Side chain choices for a minibinder against a head-tail adaptor protein

The most distinctive residue of this site was a tryptophan in the target's N-terminal helix. Beyond it lay strands carrying a phenylalanine, a tyrosine and a mix of acidic and basic side chains. The binder was a helical protein of 74 residues.

Target sequence: MSVGRWLNRTLQVWRPVTVDDGYGGQETTLVRQEDDVRGKVDQPSASDRLLAQQAGAEHTHDVFLLPAADVARGDELRGGGQVLKVTSVVEPSSTRYRKAECKLIEREGA

Starting binder: SDLIEELKGLSVRDQANVVIIFAASQGLLEEPEVSRLISRILRAYDNNEGGENDEEIERLAAQIVEAVERLAAQ

The predicted pose of the binder on its target:
């Protein structure tokens, strides 16, 4: 069976890093983490996208992750042509998975 | 298992996703028994207007966990 489009998507993890600029201000940049993570991205249907828009569109996707995945609130998960900003990480009592609640961010061209 | 008990507290959408990631975590996505069950749960989920397949999805999710745990123990 081929389940590749639903399963085991490899995602880059980009983590915000804030540094002082030397003048009392701060600059934030995204740093790609050394290890990619594997996850299952639960992508919305057309009707689900409409419902998410009605709910304010803060949470549009879920990413189901292996329990050891190093993913935190504020990270960007990049893969499959999408950029997903992690708004929260749900940790279940069973410790057999993690769920990243994400907002889709359209990627702008260079 | 403790995962089967936790599934009971999840939506059927989440149950389907969780059991797939669990199978992946054990390296068992390509096992014929597991892949057939995954195909069935996804089909039941896709055809679930108004929740008519909820009980079937719940049974399949438990079956996937049981199969994965049995195969991982070999």
């Amino acid at each position: 069976m081929s389940v590749g489009r639903w399963l085991n998507r490899t995602l880059q993890v980009w983590r915000p890093v804030t540094v002082d600029d030397g003048y009392g201000g701060q600059e934030t940049t995204l740093v790609r983490q050394e290890d990619d993570v594997r996850g299952k991205v639960d992508q919305p249907s057309a009707s689900d996208r409409l419902l998410a828009q009605q709910a304010g569109a803060e949470h549009t996707h879920d990413v189901f992750l292996l329990p050891a995945a190093d993913v935190a609130r504020g990270d960007e998960l990049r893969g499959g042509g999408q950029v997903l900003k992690v708004t929260s990480v749900v940790e279940p009592s069973s410790t057999r998975y993690r769920k990243a609640e994400c907002k889709l961010i359209e990627r702008e061209g260079a | 298992s403790d995962l089967i008990e936790e599934l009971k507290g999840l939506s059927v959408r989440d149950q389907a996703n969780v059991v797939i990631i669990f199978a992946a975590s054990q390296g068992l996505l390509e096992e014929p028994e597991v892949s057939r069950l995954i195909s069935r749960i996804l089909r039941a989920y896709d055809n679930n207007e108004g929740g008519e397949n909820d009980e079937e999805i719940e049974r399949l999710a438990a079956q996937i966990v049981e199969a994965v745990e049995r195969l991982a123990a070999q």

At the start, the binder's helix 2 lay across target K40, D42, F64 and Y97, helix 1 met target S94 and R96, and helix 3 reached target W6. Every structure and binding outcome here was predicted by computer, not measured. Each candidate carried three binder edits and was compared with the baseline, meaning the best design so far, so no result isolated a single edit.

1. D2N+D14Q+I20T made the binder, by prediction, bind far worse. No reliable pose emerged, leaving only the old contacts to reason from. Binder D2 and D14 had formed salt bridges with target R96 and K99, and I20 had rested against target K40. Neutral amides cannot keep those charge pairs, which may have outweighed any relief from removing the charge near target D62.

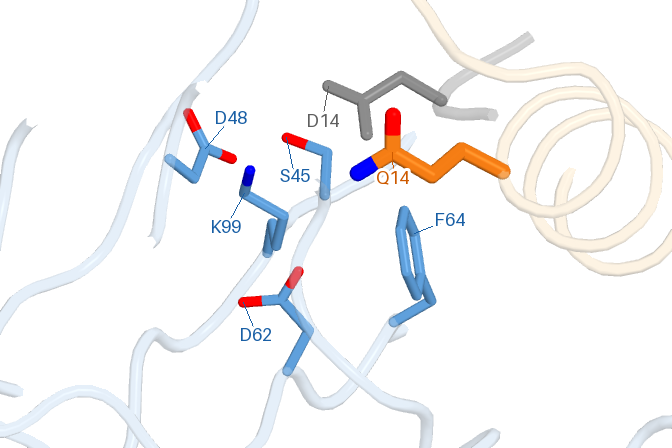
Binder edit D14Q near target D62, F64 and K99, with the old side chain in gray, the new one in orange and target residues in blue. The close-ups each come from a single predicted structure, whose polar contacts are dashed; the description keeps to bonds found in a majority of the models.

2. E6S+L42K+E69P left predicted affinity about where it was. The short serine gave up the hydrogen bonds from binder E6 to target S94 and Y97, and P69 lost a salt bridge to target R96. Binder K42 still lay against target W6, while I41 joined it there and Y45 gained a hydrogen bond to target D42. Gains and losses may have cancelled, and the starting design remained the baseline.

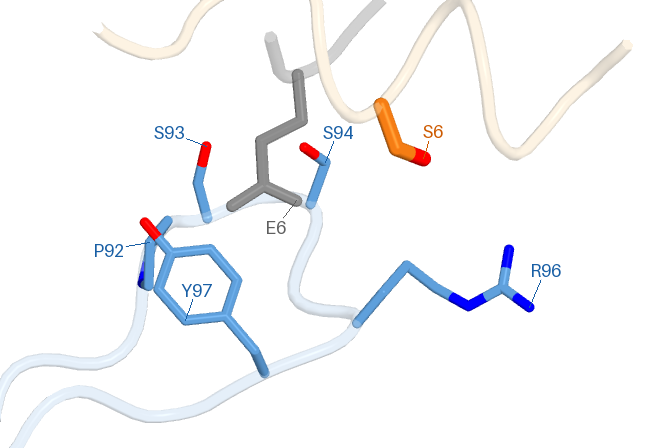
Binder edit E6S beside target P92, S94, R96 and Y97.

3. With R13H+I21Y+E30V, predicted binding was far down against the baseline, and the complex could not be modelled with confidence. Binder I21 in helix 2 had nestled against target F64, L65 and L66, where a tyrosine was plausibly too bulky. H13 also removed the charge paired with target D42. The loop residue E30 had only grazed the target.

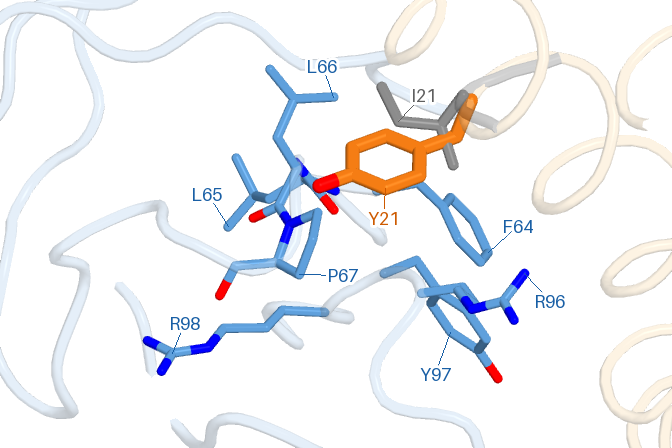
Binder edit I21Y, laid onto the earlier pose, near target F64, L65, L66 and Y97.

4. The L3Y+S25D+E30D variant was predicted to bind far better, and it became the baseline. Binder Y3 lay against target R96 as leucine had, offering an aromatic face that suits arginine. D25 settled against target L66 and P67, where serine had hardly reached, and D30 hydrogen bonded to the backbone of target S2. The pose shifted, bringing binder I21 onto target Y97 and L29 onto target V3 and W6. This broader packing seemingly outweighed the loss of binder D2's salt bridge and some E6 contacts.

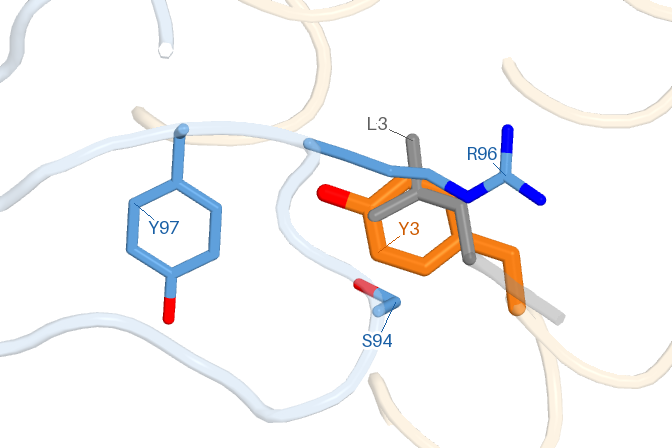
Binder edit L3Y beside target S94, R96 and Y97.

5. E6N+R13E+L29T was expected to make binding far worse, and gave no dependable pose. Binder R13 had paired with target D42, so glutamate probably put an acid against an acid. Threonine offered less hydrophobic surface than L29 had presented to target V3 and W6, and the shorter N6 may not have reached target S94.

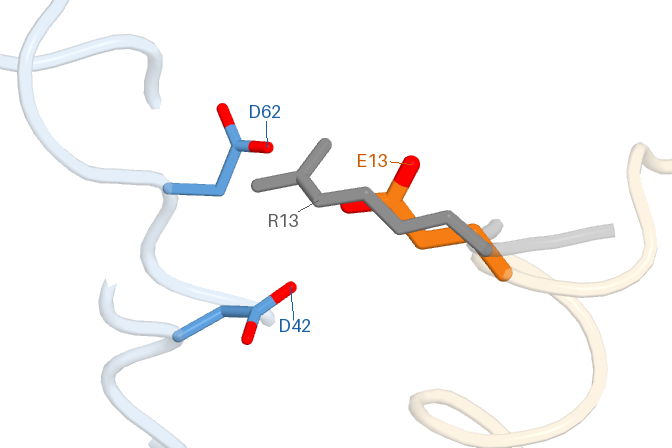
Binder edit R13E near target D42 and D62.

6. Y3D+N17Y+S35I greatly weakened predicted affinity. Binder D3 gained a salt bridge to target R96, while I35 stayed peripheral. In helix 2, N17 had hydrogen bonded to both target K40 and D42; tyrosine kept only the bond to D42 and extended to target W6. Binder I20 and L29 lost packing, suggesting that the large ring disturbed its surroundings.

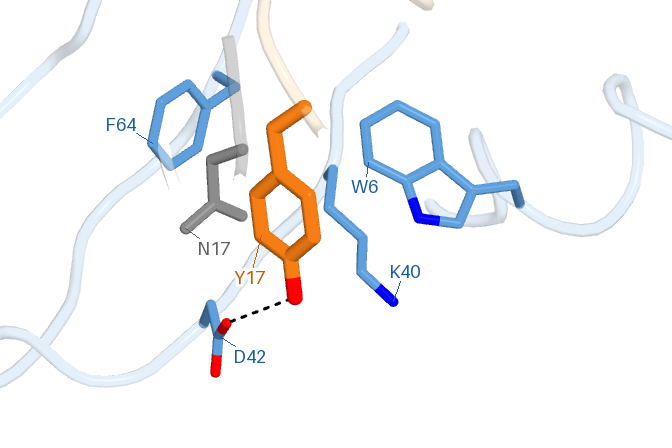
Binder edit N17Y among target W6, K40, D42 and F64.

7. For N17S+V18I+L29K, computed binding fell far below the baseline, with no trustworthy pose. Serine was probably too short to bridge target K40 and D42 as binder N17 had, and lysine put a charge where L29 had covered target V3 and W6. I18 added just one carbon beside target F64 and Y97, and its own effect could not be separated.

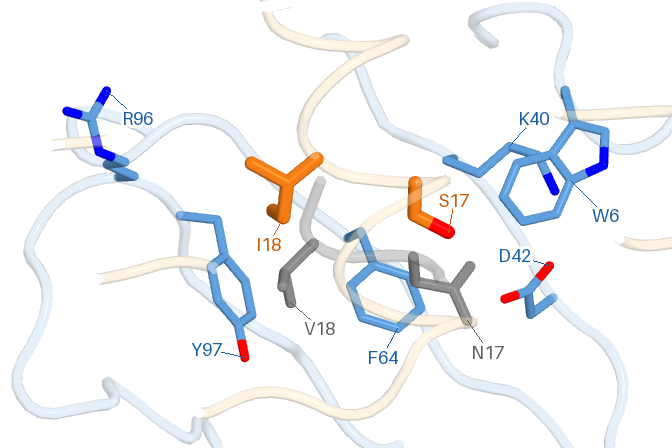
Binder edits N17S and V18I near target K40, D42, F64 and Y97.

8. The V18A+I21A+D30E variant was judged far worse in predicted binding, and its placement was uncertain. Binder V18 and I21 had together covered target F64 and Y97, so two alanines likely hollowed out the hydrophobic center. The longer E30 may also have disturbed the hydrogen bond to the backbone of target S2.

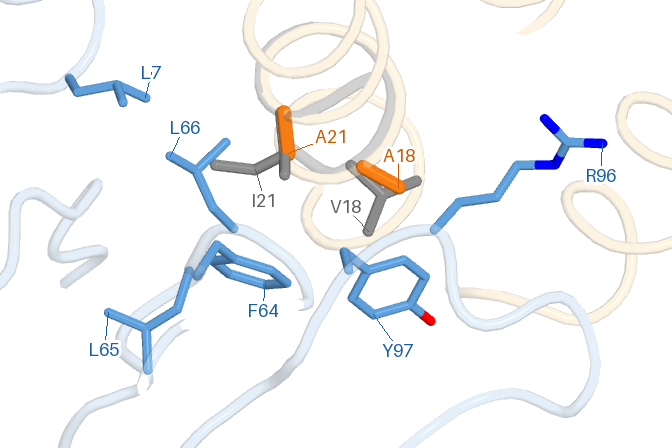
Binder edits I21A and V18A, laid onto the earlier pose, near target F64, L66 and Y97.

9. R13N+V18M+L29I made modelled binding far worse, again without a credible pose. N13 could not retain the salt bridge to target D42. The other edits kept hydrophobic character but changed shape: a long, flexible methionine replaced valine at target F64 and Y97, and the branch point moved in the loop residue facing target W6. Any of these could have contributed.

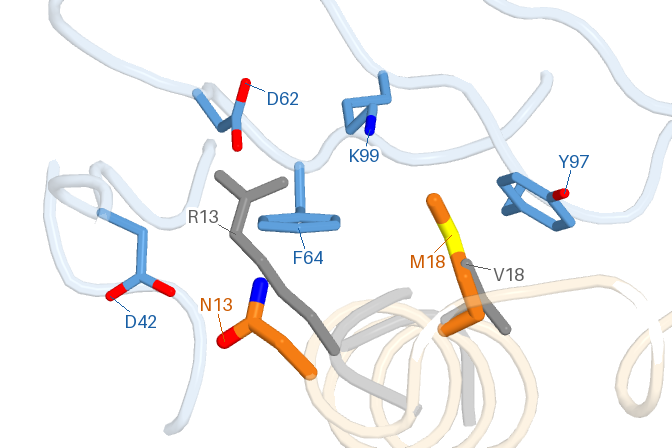
Binder edits V18M and R13N near target D42, F64 and Y97.

10. Y3Q+E6F+L42F sharply reduced predicted affinity. Binder Q3 only brushed target R96. F6 traded a hydrogen bond for packing against target S94, R96 and Y97, and F42 touched target M1 as well as W6. However, the pose moved, separating binder V18 from target F64 and I21 from target Y97. The new aromatic contacts at the edges apparently came at the center's expense.

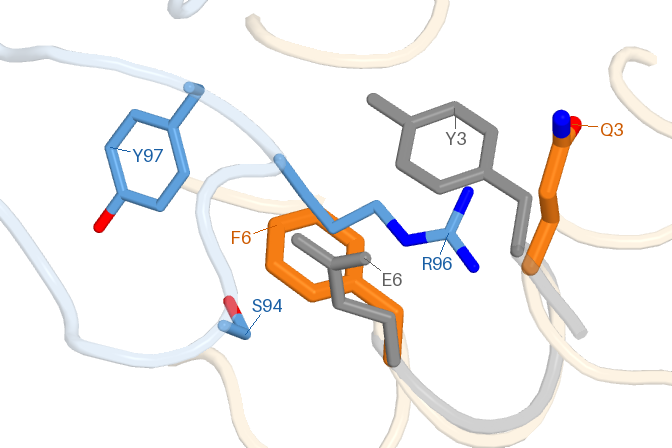
Binder edits E6F and Y3Q near target S94, R96 and Y97, with the old binder laid onto the new pose.

11. With Y3P+N17L+V18L, predicted binding dropped far below the baseline, and no pose was convincing. Leucine resembles asparagine in shape but cannot hydrogen bond to target K40 or D42. Proline removed the ring that had lain on target R96, and L18 changed the shape presented to target F64 and Y97.

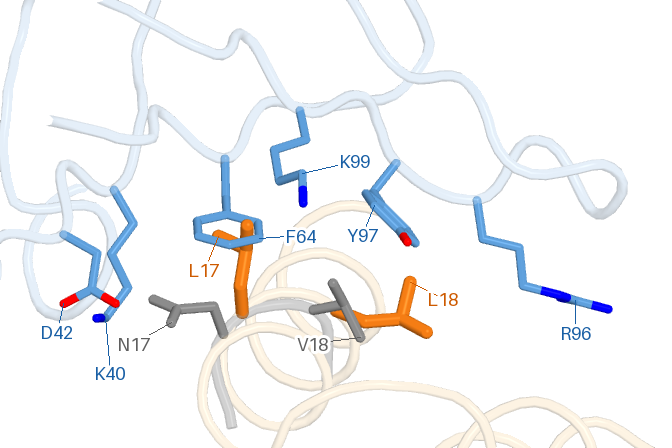
Binder edits N17L and V18L, laid onto the earlier pose, near target K40, D42, F64 and Y97.

12. The D14E+N17S+V18I variant was predicted to bind far worse and could not be placed reliably. It shared two edits with candidate 7, again shortening the binder's link to target K40 and D42. E14 kept the charge that paired with target K99, but its extra length may have fitted poorly between that lysine and target D62.

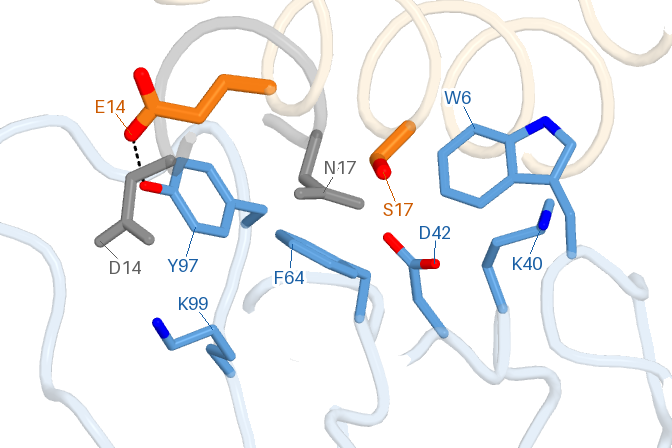
Binder edits N17S and D14E near target K40, D42, D62 and K99.

13. S39E+L42Q+Y45H made the binder bind better in the prediction, and became the baseline. All three sat in helix 3. Where serine had skimmed target W6, E39 lay against it and formed a salt bridge with target R5. Binder Q42 kept leucine's contact with W6 and added a hydrogen bond to target K40, while H45 preserved tyrosine's bond to target D42. Long polar side chains seemed to suit this patch, with stems against the ring and tips reaching charged neighbors.

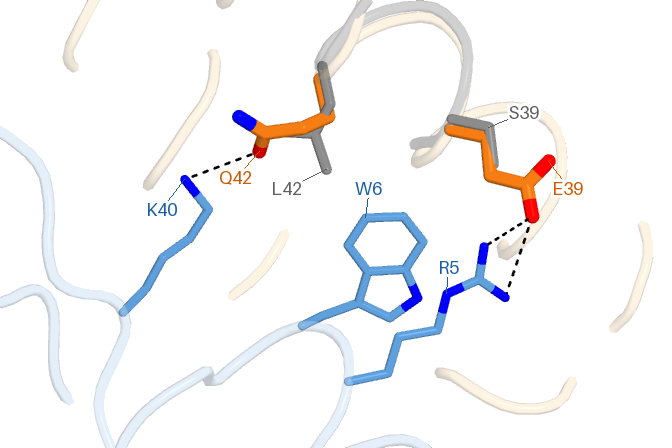
Binder edits L42Q and S39E beside target R5, W6 and K40.

14. R13Q+V18I+S35L improved predicted affinity, and all three edits were carried forward. Binder Q13 gave up the salt bridge to target D42 but kept a hydrogen bond to the backbone of target Q43 and touched target S45, so arginine was not essential here. I18 retained both target F64 and Y97, and L35 reached target W6, where serine had made no lasting contact. This suggested that V18I had not been the main problem in candidates 7 and 12.

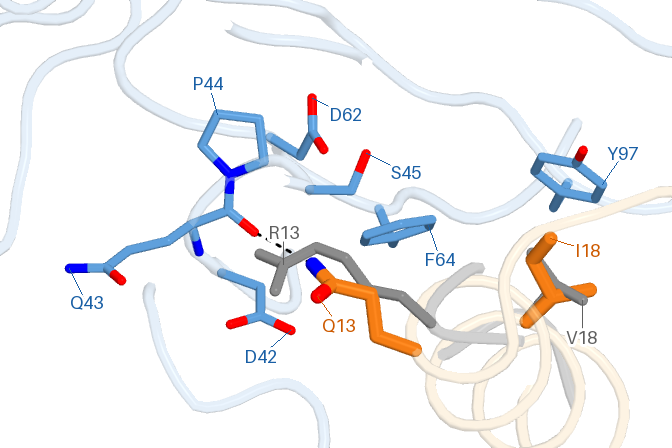
Binder edits R13Q and V18I near target D42, Q43, S45, F64 and Y97.

15. For I18L+E39N+E69F, modelled binding was far down against the baseline. The pose shifted, and binder L18 touched target Y97 but no longer F64. N39 hydrogen bonded to target W6 but lost the salt bridge to target R5, and F69 found no stable partner. Isoleucine's branching close to the backbone may have fitted the aromatic pair better than leucine did.

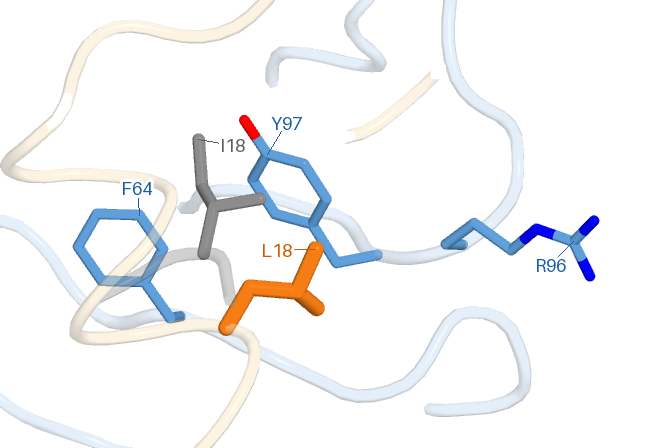
Binder edit I18L beside target F64, R96 and Y97.

16. The I21G+D25E+E39A variant was rated far worse for predicted binding, with no well-defined pose. Glycine removed a binder side chain that had touched target L7, F64, L65, L66 and Y97, and it also tends to destabilize helices. A39 could not pair with target R5, and E25 lengthened the residue lying against target L66 and P67.

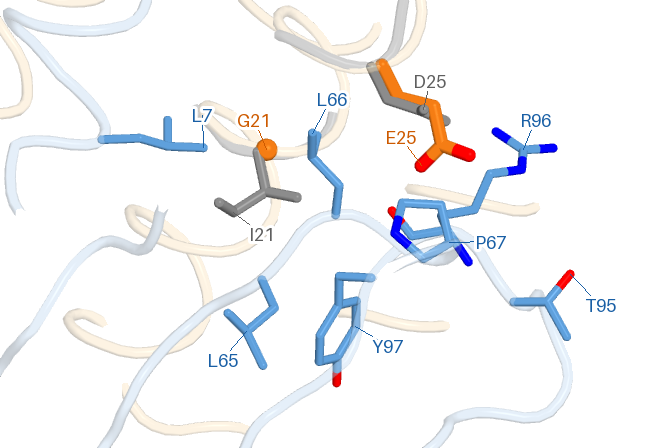
Binder edits I21G and D25E, laid onto the earlier pose, near target L7, L66, P67 and Y97.

17. E6A+N17V+D25L was expected to make binding far worse. Binder V17 still rested on target K40 and F64 but lost the hydrogen bonds to target K40 and D42, and A6 lost the one to target S94. L25 moved from target L66 toward R96 while keeping P67. Hydrophobic contact apparently could not replace the polar bonds.

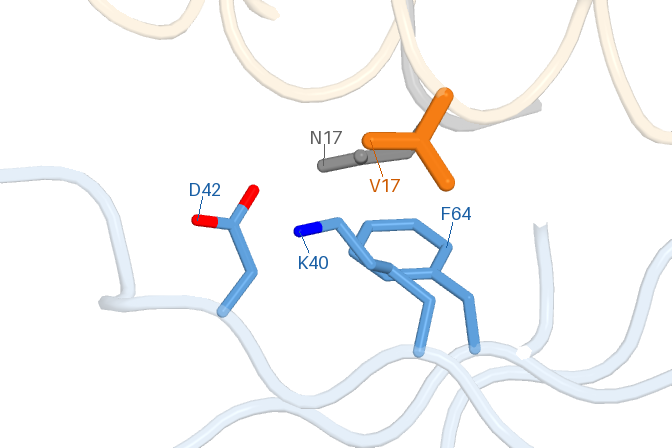
Binder edit N17V beside target K40, D42 and F64.

18. Y3Q+D14I+I38Q greatly lowered predicted affinity. Binder I14 escaped the nearby negative charges of target D48 and D62 and lay against target F64 and Y97, but forfeited the salt bridge to target K99. Q38 left target W6, and Q3 kept target R96 but not S94. The pose shifted and binder I21 lost part of its packing, so any relief from repulsion was seemingly outweighed.

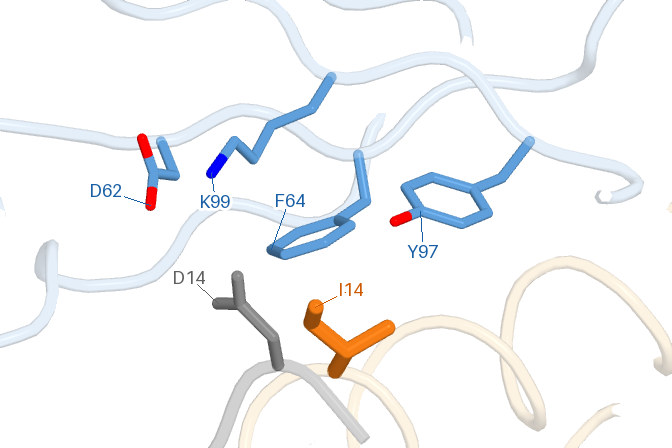
Binder edit D14I among target D62, F64, Y97 and K99.

19. With D14E+N17L+D25W, predicted binding fell far below the baseline, and the pose was unresolved. Binder L17 again lacked the groups to bond with target K40 and D42, E14 lengthened the partner of target K99, and tryptophan may have crowded target L66 and P67.

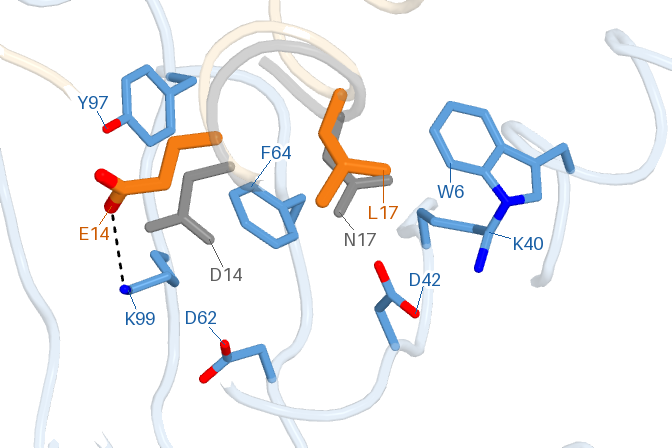
Binder edits N17L and D14E near target K40, D42, F64 and K99.

The best design was candidate 14, which also carried the edits from candidates 4 and 13. It was predicted to bind far better than the start, with a confidently modelled interface.

Final binder: SDYIEELKGLSVQDQANIVIIFAADQGLLDEPEVLRLIERIQRAHDNNEGGENDEEIERLAAQIVEAVERLAAQ

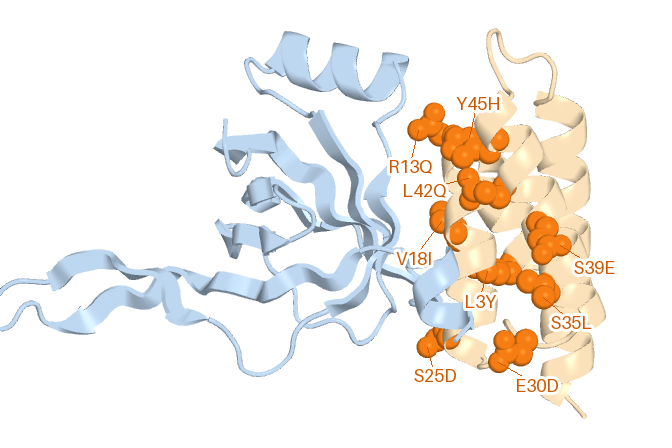
The final complex, with the target in pale blue, the binder in pale orange and side chains that differ from the start as orange spheres.

As far as grouped edits could show, the predictions favored an interface centered on the binder's helix 2. They preferred isoleucine at position 21 and isoleucine or valine at 18, covering target F64 and Y97. Beside these, they kept N17 to bond with target K40 and D42, and D14 to pair with target K99 despite nearby acids. Glutamine served at binder position 13, and aspartate at 25.

Around target W6, the predictions favored hydrophobic binder residues L29, L35 and I38, with the long polar E39 and Q42 also reaching target R5 and K40. At the edges, they favored binder Y3 against target R96 and D30 bonded to target S2.

The changes to avoid were those found only in candidates with much weaker predicted binding: shrinking or enlarging binder I21, replacing N17 or D14, putting alanine, leucine or methionine at 18, lengthening D25, placing an acid at 13, and giving up L29.